User: What surface does this nanobody cover on its target, a KOW domain-containing protein from Pseudomonadaceae?

Target: MPTKRGSEIKVGDLIHLGLGERTGRVVEFKTHPRLAELNPGITGRVAVTDRGSITIIDQAPIRIPE

Starting nanobody: EVQLVESGGGVVQPGGSLRLSCAASGFTFSDHDMYWYRQAAGIERELIAAIINVDFPLYVDSVKGRFTISRDNSENTMYLQMNSLRAEDTGLYYCATLQVEPGGDLKTYWGQGTLVTVSS

Advisor: It covers several strands, their neighboring loops and a helical patch. Structures and effects on binding all come from a model, with nothing measured at the bench. Numbering is sequential along each chain and follows no antibody scheme. Each mutant is compared with the parent, meaning the best design so far.

User: What does changing the binder's leucine 98 to asparagine do?

Advisor: It is computed to be unfavorable. In the parent, this CDR3 leucine rests against target His32 and Pro33. A polar amide may suit those rings less well, but the mutant has no reliable pose to confirm it.

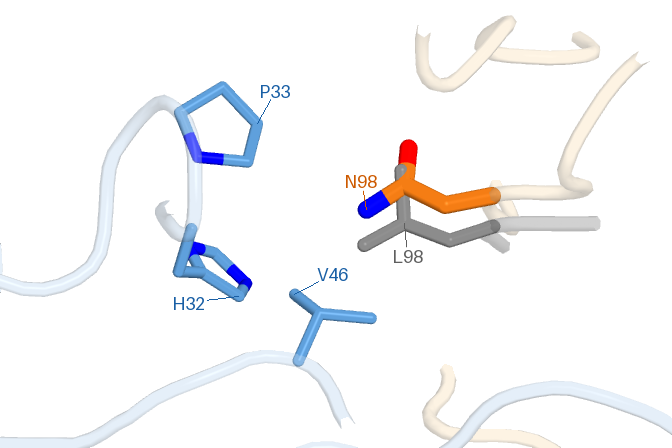
Leucine 98 to asparagine, with the old side chain gray, the new one orange, and target His32, Pro33 and Val46 blue. These views use one predicted model apiece and draw its polar contacts as dashes; the description keeps to bonds found in a majority of the models.

User: And leucine 58 to tyrosine, in CDR2?

Advisor: The mutant is less likely to bind, by the model. Binder Leu58 makes a hydrophobic contact with Leu38 on the target's helical patch. Tyrosine may be too bulky there, though its placement is uncertain.

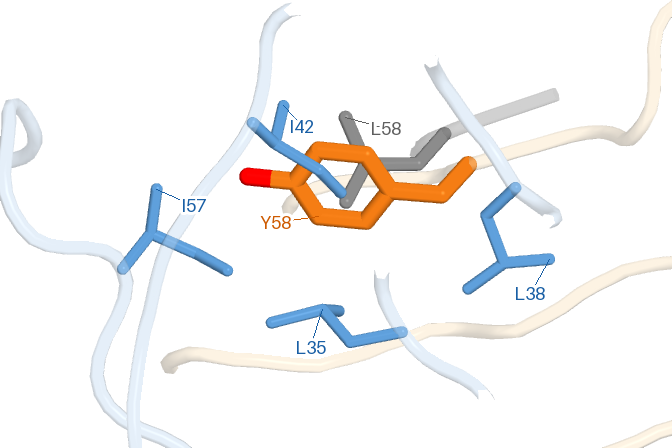
Leucine 58 to tyrosine, near target Leu35, Leu38, Ile42 and Ile57.

User: What about aspartate 31 to tryptophan with aspartate 33 to phenylalanine?

Advisor: That pair is computed to be strongly unfavorable. In CDR1, Asp31 forms a salt bridge with target Arg22, while Asp33 hydrogen bonds to the backbone and side chain of target Thr55. Aromatic rings cannot reproduce that carboxylate chemistry, but the mutant's pose is unresolved and neither substitution can be singled out.

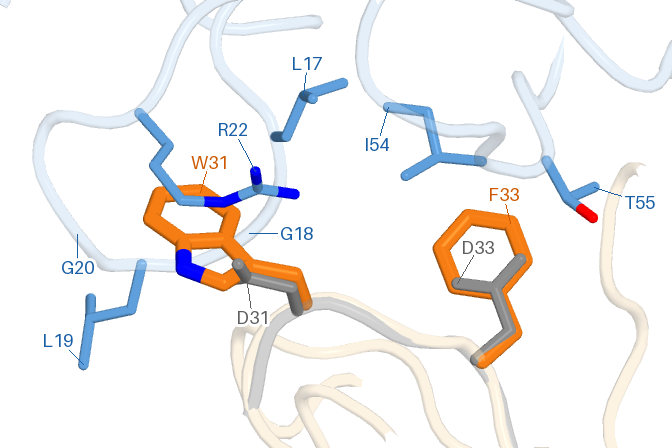
Aspartate 31 to tryptophan and aspartate 33 to phenylalanine, overlaid on the parent's pose near target Leu17, Arg22, Ile54 and Thr55.

User: How does aspartate 33 to glutamine fare?

Advisor: By the model, binding becomes less likely. Glutamine is longer and neutral, so it may fail to reproduce aspartate's bonds to target Thr55. No dependable pose is available to check that.

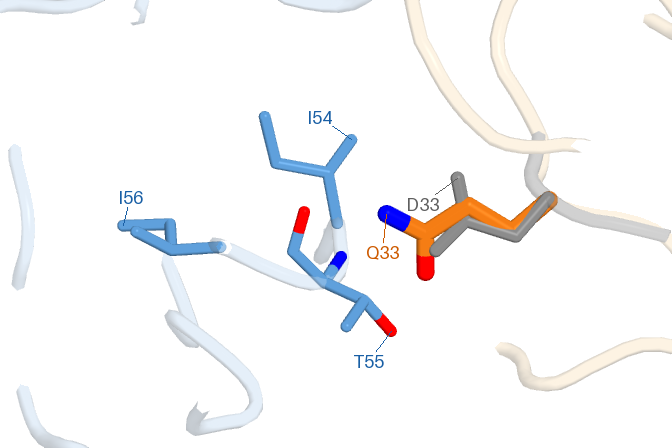
Aspartate 33 to glutamine, overlaid on the parent's pose beside target Ile54, Thr55 and Ile56.

User: Suppose we pair tyrosine 35 to histidine with leucine 106 to tyrosine?

Advisor: The result is computed to be about neutral, and the parent stays. Binder Tyr35 hydrogen bonds to and leans on target His32, which the new histidine only grazes. Binder Tyr106 keeps leucine's contact with target Lys30 and adds Pro33, Val46 and a bond to the Thr31 backbone. With further contacts appearing elsewhere, gains and losses may cancel.

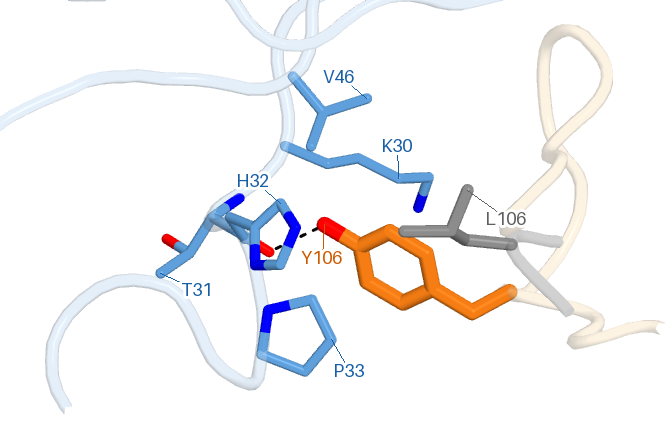
Leucine 106 to tyrosine, among target Lys30, Thr31, His32, Pro33 and Val46.

User: And isoleucine 52 to valine?

Advisor: The mutant is about as likely to bind, by the model, and is not kept. Both CDR2 side chains touch target Thr55 and Ile57, so isoleucine's extra carbon seems dispensable.

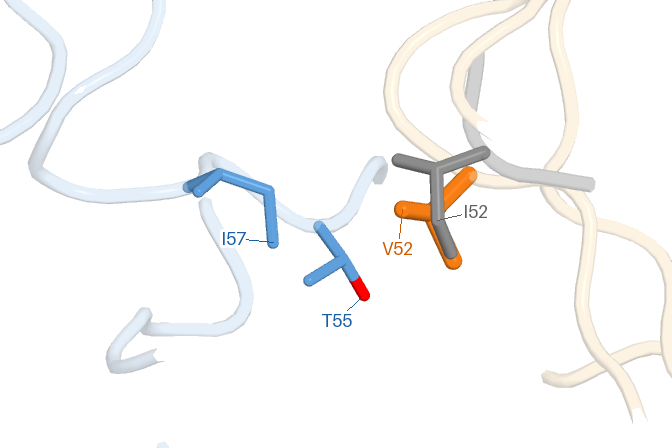
Isoleucine 52 to valine, beside target Thr55 and Ile57.

User: What of the binder's histidine 32 to tyrosine?

Advisor: This is computed to be favorable, and the mutant becomes the parent. The CDR1 histidine has no stable partner on the target, whereas tyrosine lies against target Gly52. Glycine leaves its backbone exposed, which plausibly suits a broad ring. CDR3 also gains contacts: Pro102 meets target Val27 and Val48, and the Gly103 backbone bonds to target Glu28.

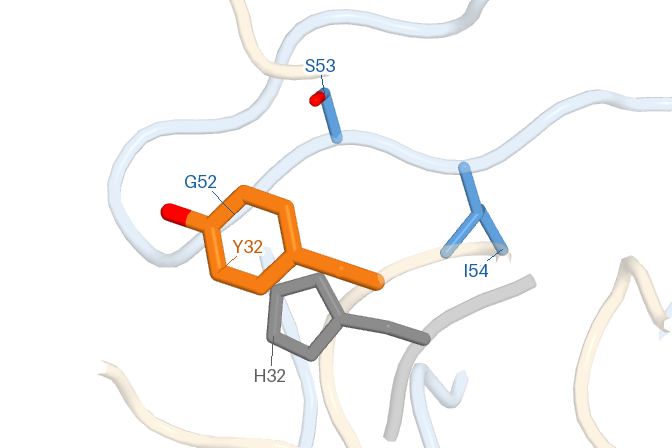
Histidine 32 to tyrosine, by target Gly52, Ser53 and Ile54.

User: What follows from valine 100 to alanine?

Advisor: The mutant is more likely to bind, by the model, so Ala100 is carried forward with Tyr32. Valine touches target Val48; alanine also meets Lys30 and bonds through its backbone to Ser53. Binder Asp31 gains a backbone bond to that serine too, and binder Tyr37 reaches target Arg34. A smaller side chain may let the loops settle closer.

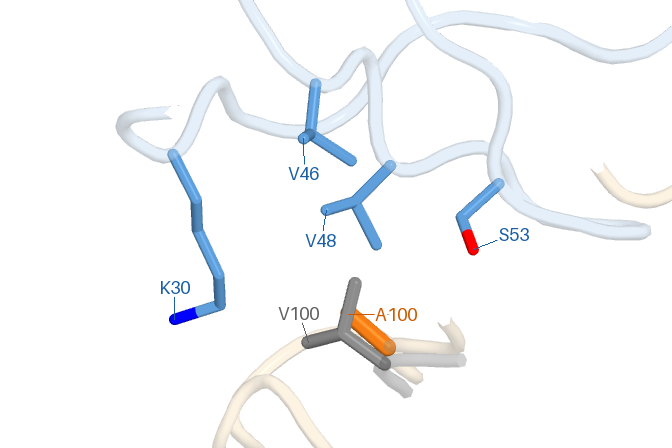
Valine 100 to alanine, with target Lys30, Val46, Val48 and Ser53.

User: And aspartate 33 to asparagine?

Advisor: By the model, it is far less likely to bind. Asparagine retains the contacts with target Ile54 and Thr55, including both hydrogen bonds, so these do not explain the drop. Nearby, binder Thr28, Asp31 and Tyr32 lose links to target Arg22, Ser53 and Gly52, respectively. The charged carboxylate may accept stronger hydrogen bonds and help position CDR1.

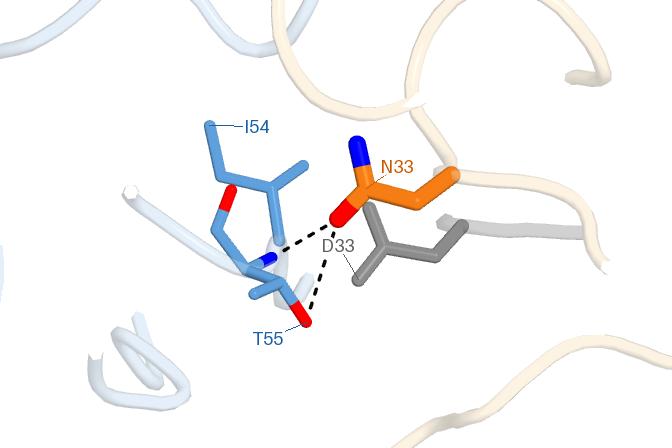
Aspartate 33 to asparagine, next to target Ile54 and Thr55.

User: How about aspartate 31 to glutamate plus glycine 104 to leucine?

Advisor: Together they are computed to be highly unfavorable. Glutamate keeps the salt bridge to target Arg22 but loses the backbone bond to Ser53, and binder Thr28 and Tyr32 lose their packing. Leucine preserves glycine's backbone bond to target Lys30. The longer acid may displace CDR1, although the two effects cannot be separated.

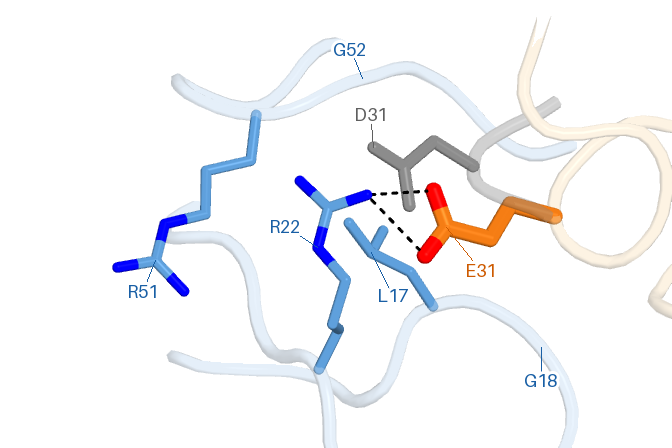
Aspartate 31 to glutamate, near target Leu17, Arg22 and Gly52.

User: What happens with tyrosine 32 to threonine?

Advisor: Binding is much less likely, by the model. Tyrosine covers target Gly52 and Ser53, while threonine makes no lasting contact, probably because it is too short. Binder Asp31 also loses its bond to target Ser53, and binder Asp33 its contact with target Ile54.

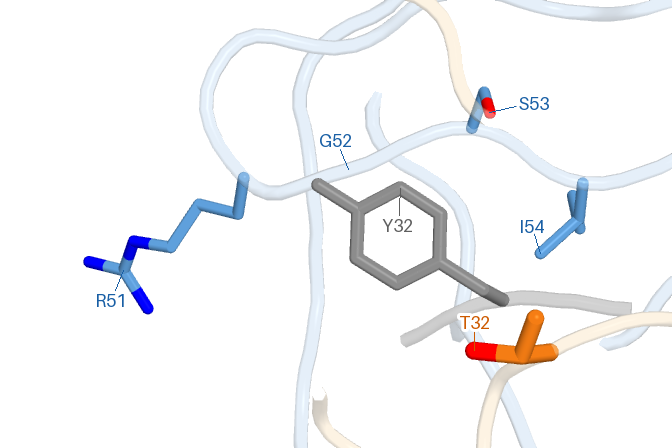
Tyrosine 32 to threonine, beside target Arg51, Gly52, Ser53 and Ile54.

User: And isoleucine 52 to valine together with asparagine 53 to histidine?

Advisor: The combination is computed to be favorable, and both enter the parent. Valine keeps the contacts with target Thr55 and Ile57. Asparagine only brushes target Leu17, Gly18 and Ile54, but histidine nestles among Ile56, Ile57, Ala60, Pro61 and Ile62. It hydrogen bonds to the backbones of target Ile57 and Pro61, and its own backbone pairs with that of Thr55. Since the valine alone is neutral in an earlier parent, histidine probably supplies the gain, with a ring that can both pack and bond.

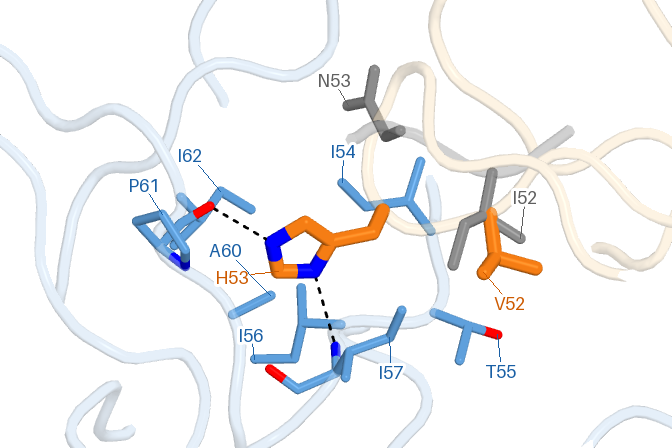
Asparagine 53 to histidine and isoleucine 52 to valine, among target Thr55, Ile56, Ile57, Pro61 and Ile62.

User: What if we now change alanine 100 to valine?

Advisor: The reversal is less likely to bind, by the model. Valine keeps alanine's contacts with target Lys30, Val48 and Ser53, so those alone cannot explain the preference. Binder His53, however, loses its hold on target Ala60 and Pro61. Despite some new contacts elsewhere, the added bulk may shift how the nanobody sits.

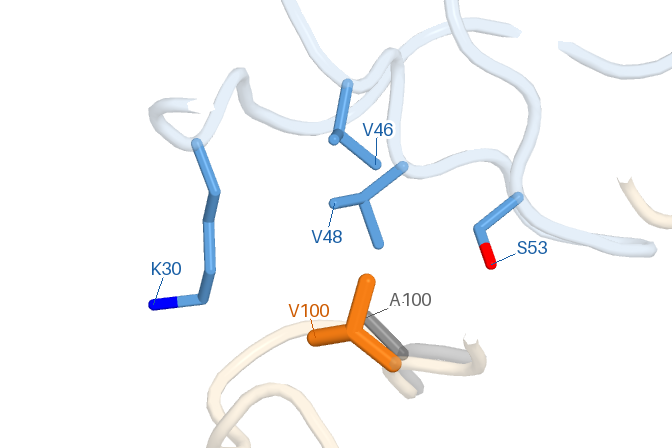
Alanine 100 to valine, near target Lys30, Val46, Val48 and Ser53.

User: And aspartate 31 to glycine?

Advisor: It is computed to make little difference, so aspartate stays. Glycine gives up the salt bridge to target Arg22 and the contact with Leu17, yet keeps the backbone bond to Ser53. Backbone placement may matter more here than charge.

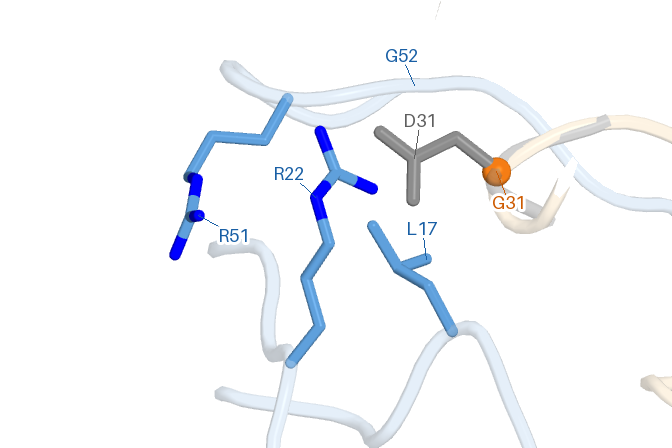
Aspartate 31 to glycine, by target Leu17, Arg22, Arg51 and Gly52.

User: How does leucine 98 to methionine compare?

Advisor: By the model, it is about equally likely to bind, and leucine remains. Both touch target His32, and methionine also reaches Pro33. Either hydrophobic chain seems adequate against those rings.

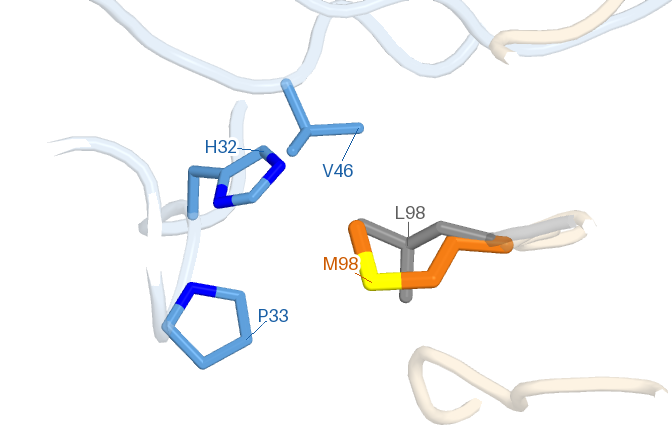
Leucine 98 to methionine, with target His32, Pro33 and Val46.

User: What about glycine 104 to lysine?

Advisor: The computed effect is roughly neutral, leaving the parent unchanged. This position bonds to target Lys30 through its backbone, which lysine does as well. The new side chain finds no partner.

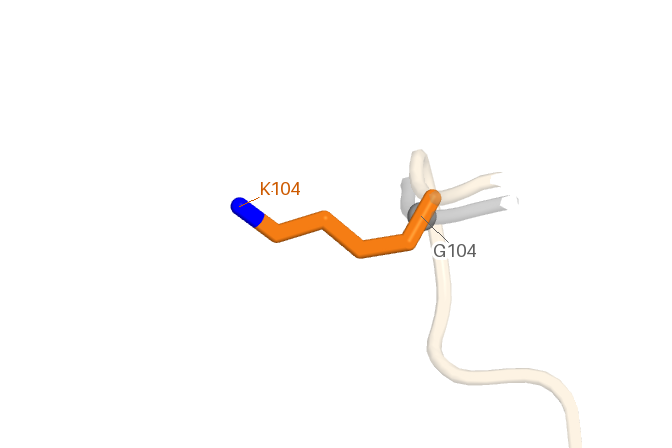
Glycine 104 to lysine, with no target residue near enough to draw.

User: And tyrosine 32 to aspartate?

Advisor: That substitution is computed to be unfavorable. Packing against target Gly52 and Ser53 dwindles to a faint touch on the serine. Binder Asp31 loses its backbone bond there, and binder Asp55 leaves target Leu19. As with threonine, a short polar group seems unable to replace the ring.

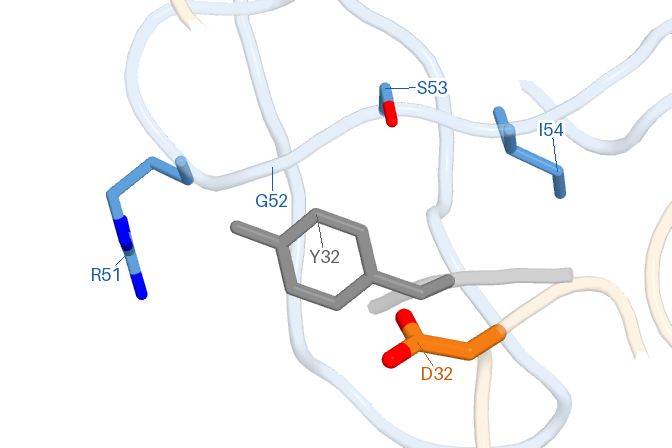
Tyrosine 32 to aspartate, near target Arg51, Gly52, Ser53 and Ile54.

User: What does valine 52 to leucine do?

Advisor: It makes the nanobody less likely to bind, by the model. Leucine still meets target Thr55 and Ile57, but binder His53 loses its bonds to both and trades target Ile56 for Ile54. Valine and isoleucine branch right beside the backbone; leucine branches farther out, which may dislodge its neighbor.

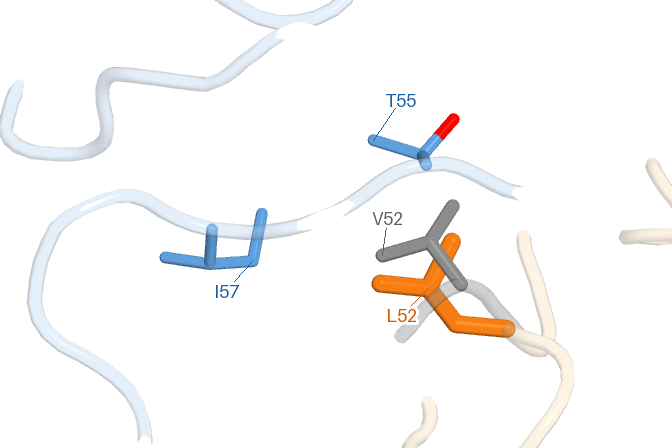
Valine 52 to leucine, against target Thr55 and Ile57.

User: And histidine 53 to isoleucine with glycine 104 to tyrosine?

Advisor: This mutant is computed to be strongly unfavorable. Isoleucine touches only target Ile54 and Ile62 and makes none of histidine's hydrogen bonds, while tyrosine retains the backbone bond to target Lys30. Losing histidine is the likelier cause, though it is not isolated here.

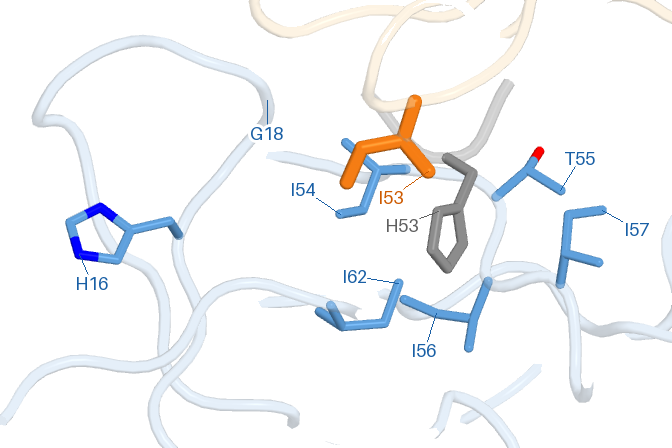
Histidine 53 to isoleucine, among target Ile54, Thr55, Ile56, Ile57 and Ile62.

User: Which design comes out best overall?

Advisor: The one combining histidine 32 to tyrosine, isoleucine 52 to valine, asparagine 53 to histidine and valine 100 to alanine. By the model, it is far more likely to bind than the start, and its interface is predicted with confidence.

Final nanobody: EVQLVESGGGVVQPGGSLRLSCAASGFTFSDYDMYWYRQAAGIERELIAAIVHVDFPLYVDSVKGRFTISRDNSENTMYLQMNSLRAEDTGLYYCATLQAEPGGDLKTYWGQGTLVTVSS

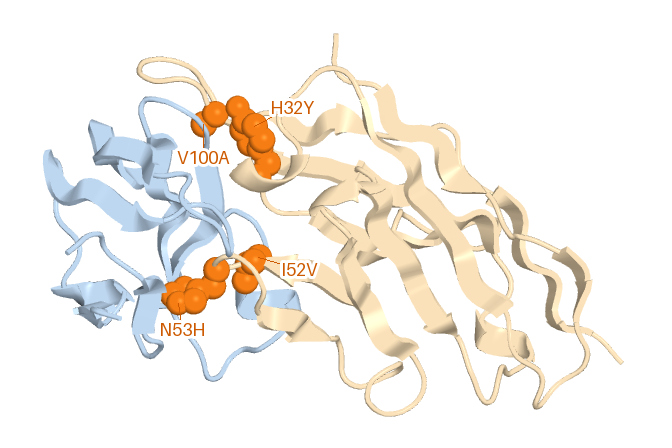
The whole final complex, with the target pale blue, the binder pale orange and side chains that differ from the start as orange spheres.

User: So what does this target want from a binder?

Advisor: The predictions favor a close fit along target Gly52 to Ile62, with several hydrogen bonds to its backbone. On the binder, that means tyrosine at 32 to cover the glycine, aspartate at 33 to engage target Thr55, and histidine at 53 to combine packing with hydrogen bonding. They also favor valine or isoleucine at 52, a small alanine at 100, leucine over tyrosine at 58, and leucine or methionine at 98.

Binder positions 31 and 104 appear to work mainly through their backbones, tolerating glycine and lysine respectively, although every paired substitution involving either is computed to be strongly unfavorable. The predictions argue against replacing Asp33, even with a similar amide, and against short polar residues at 32, asparagine at 98, leucine at 52 and extra bulk at 100.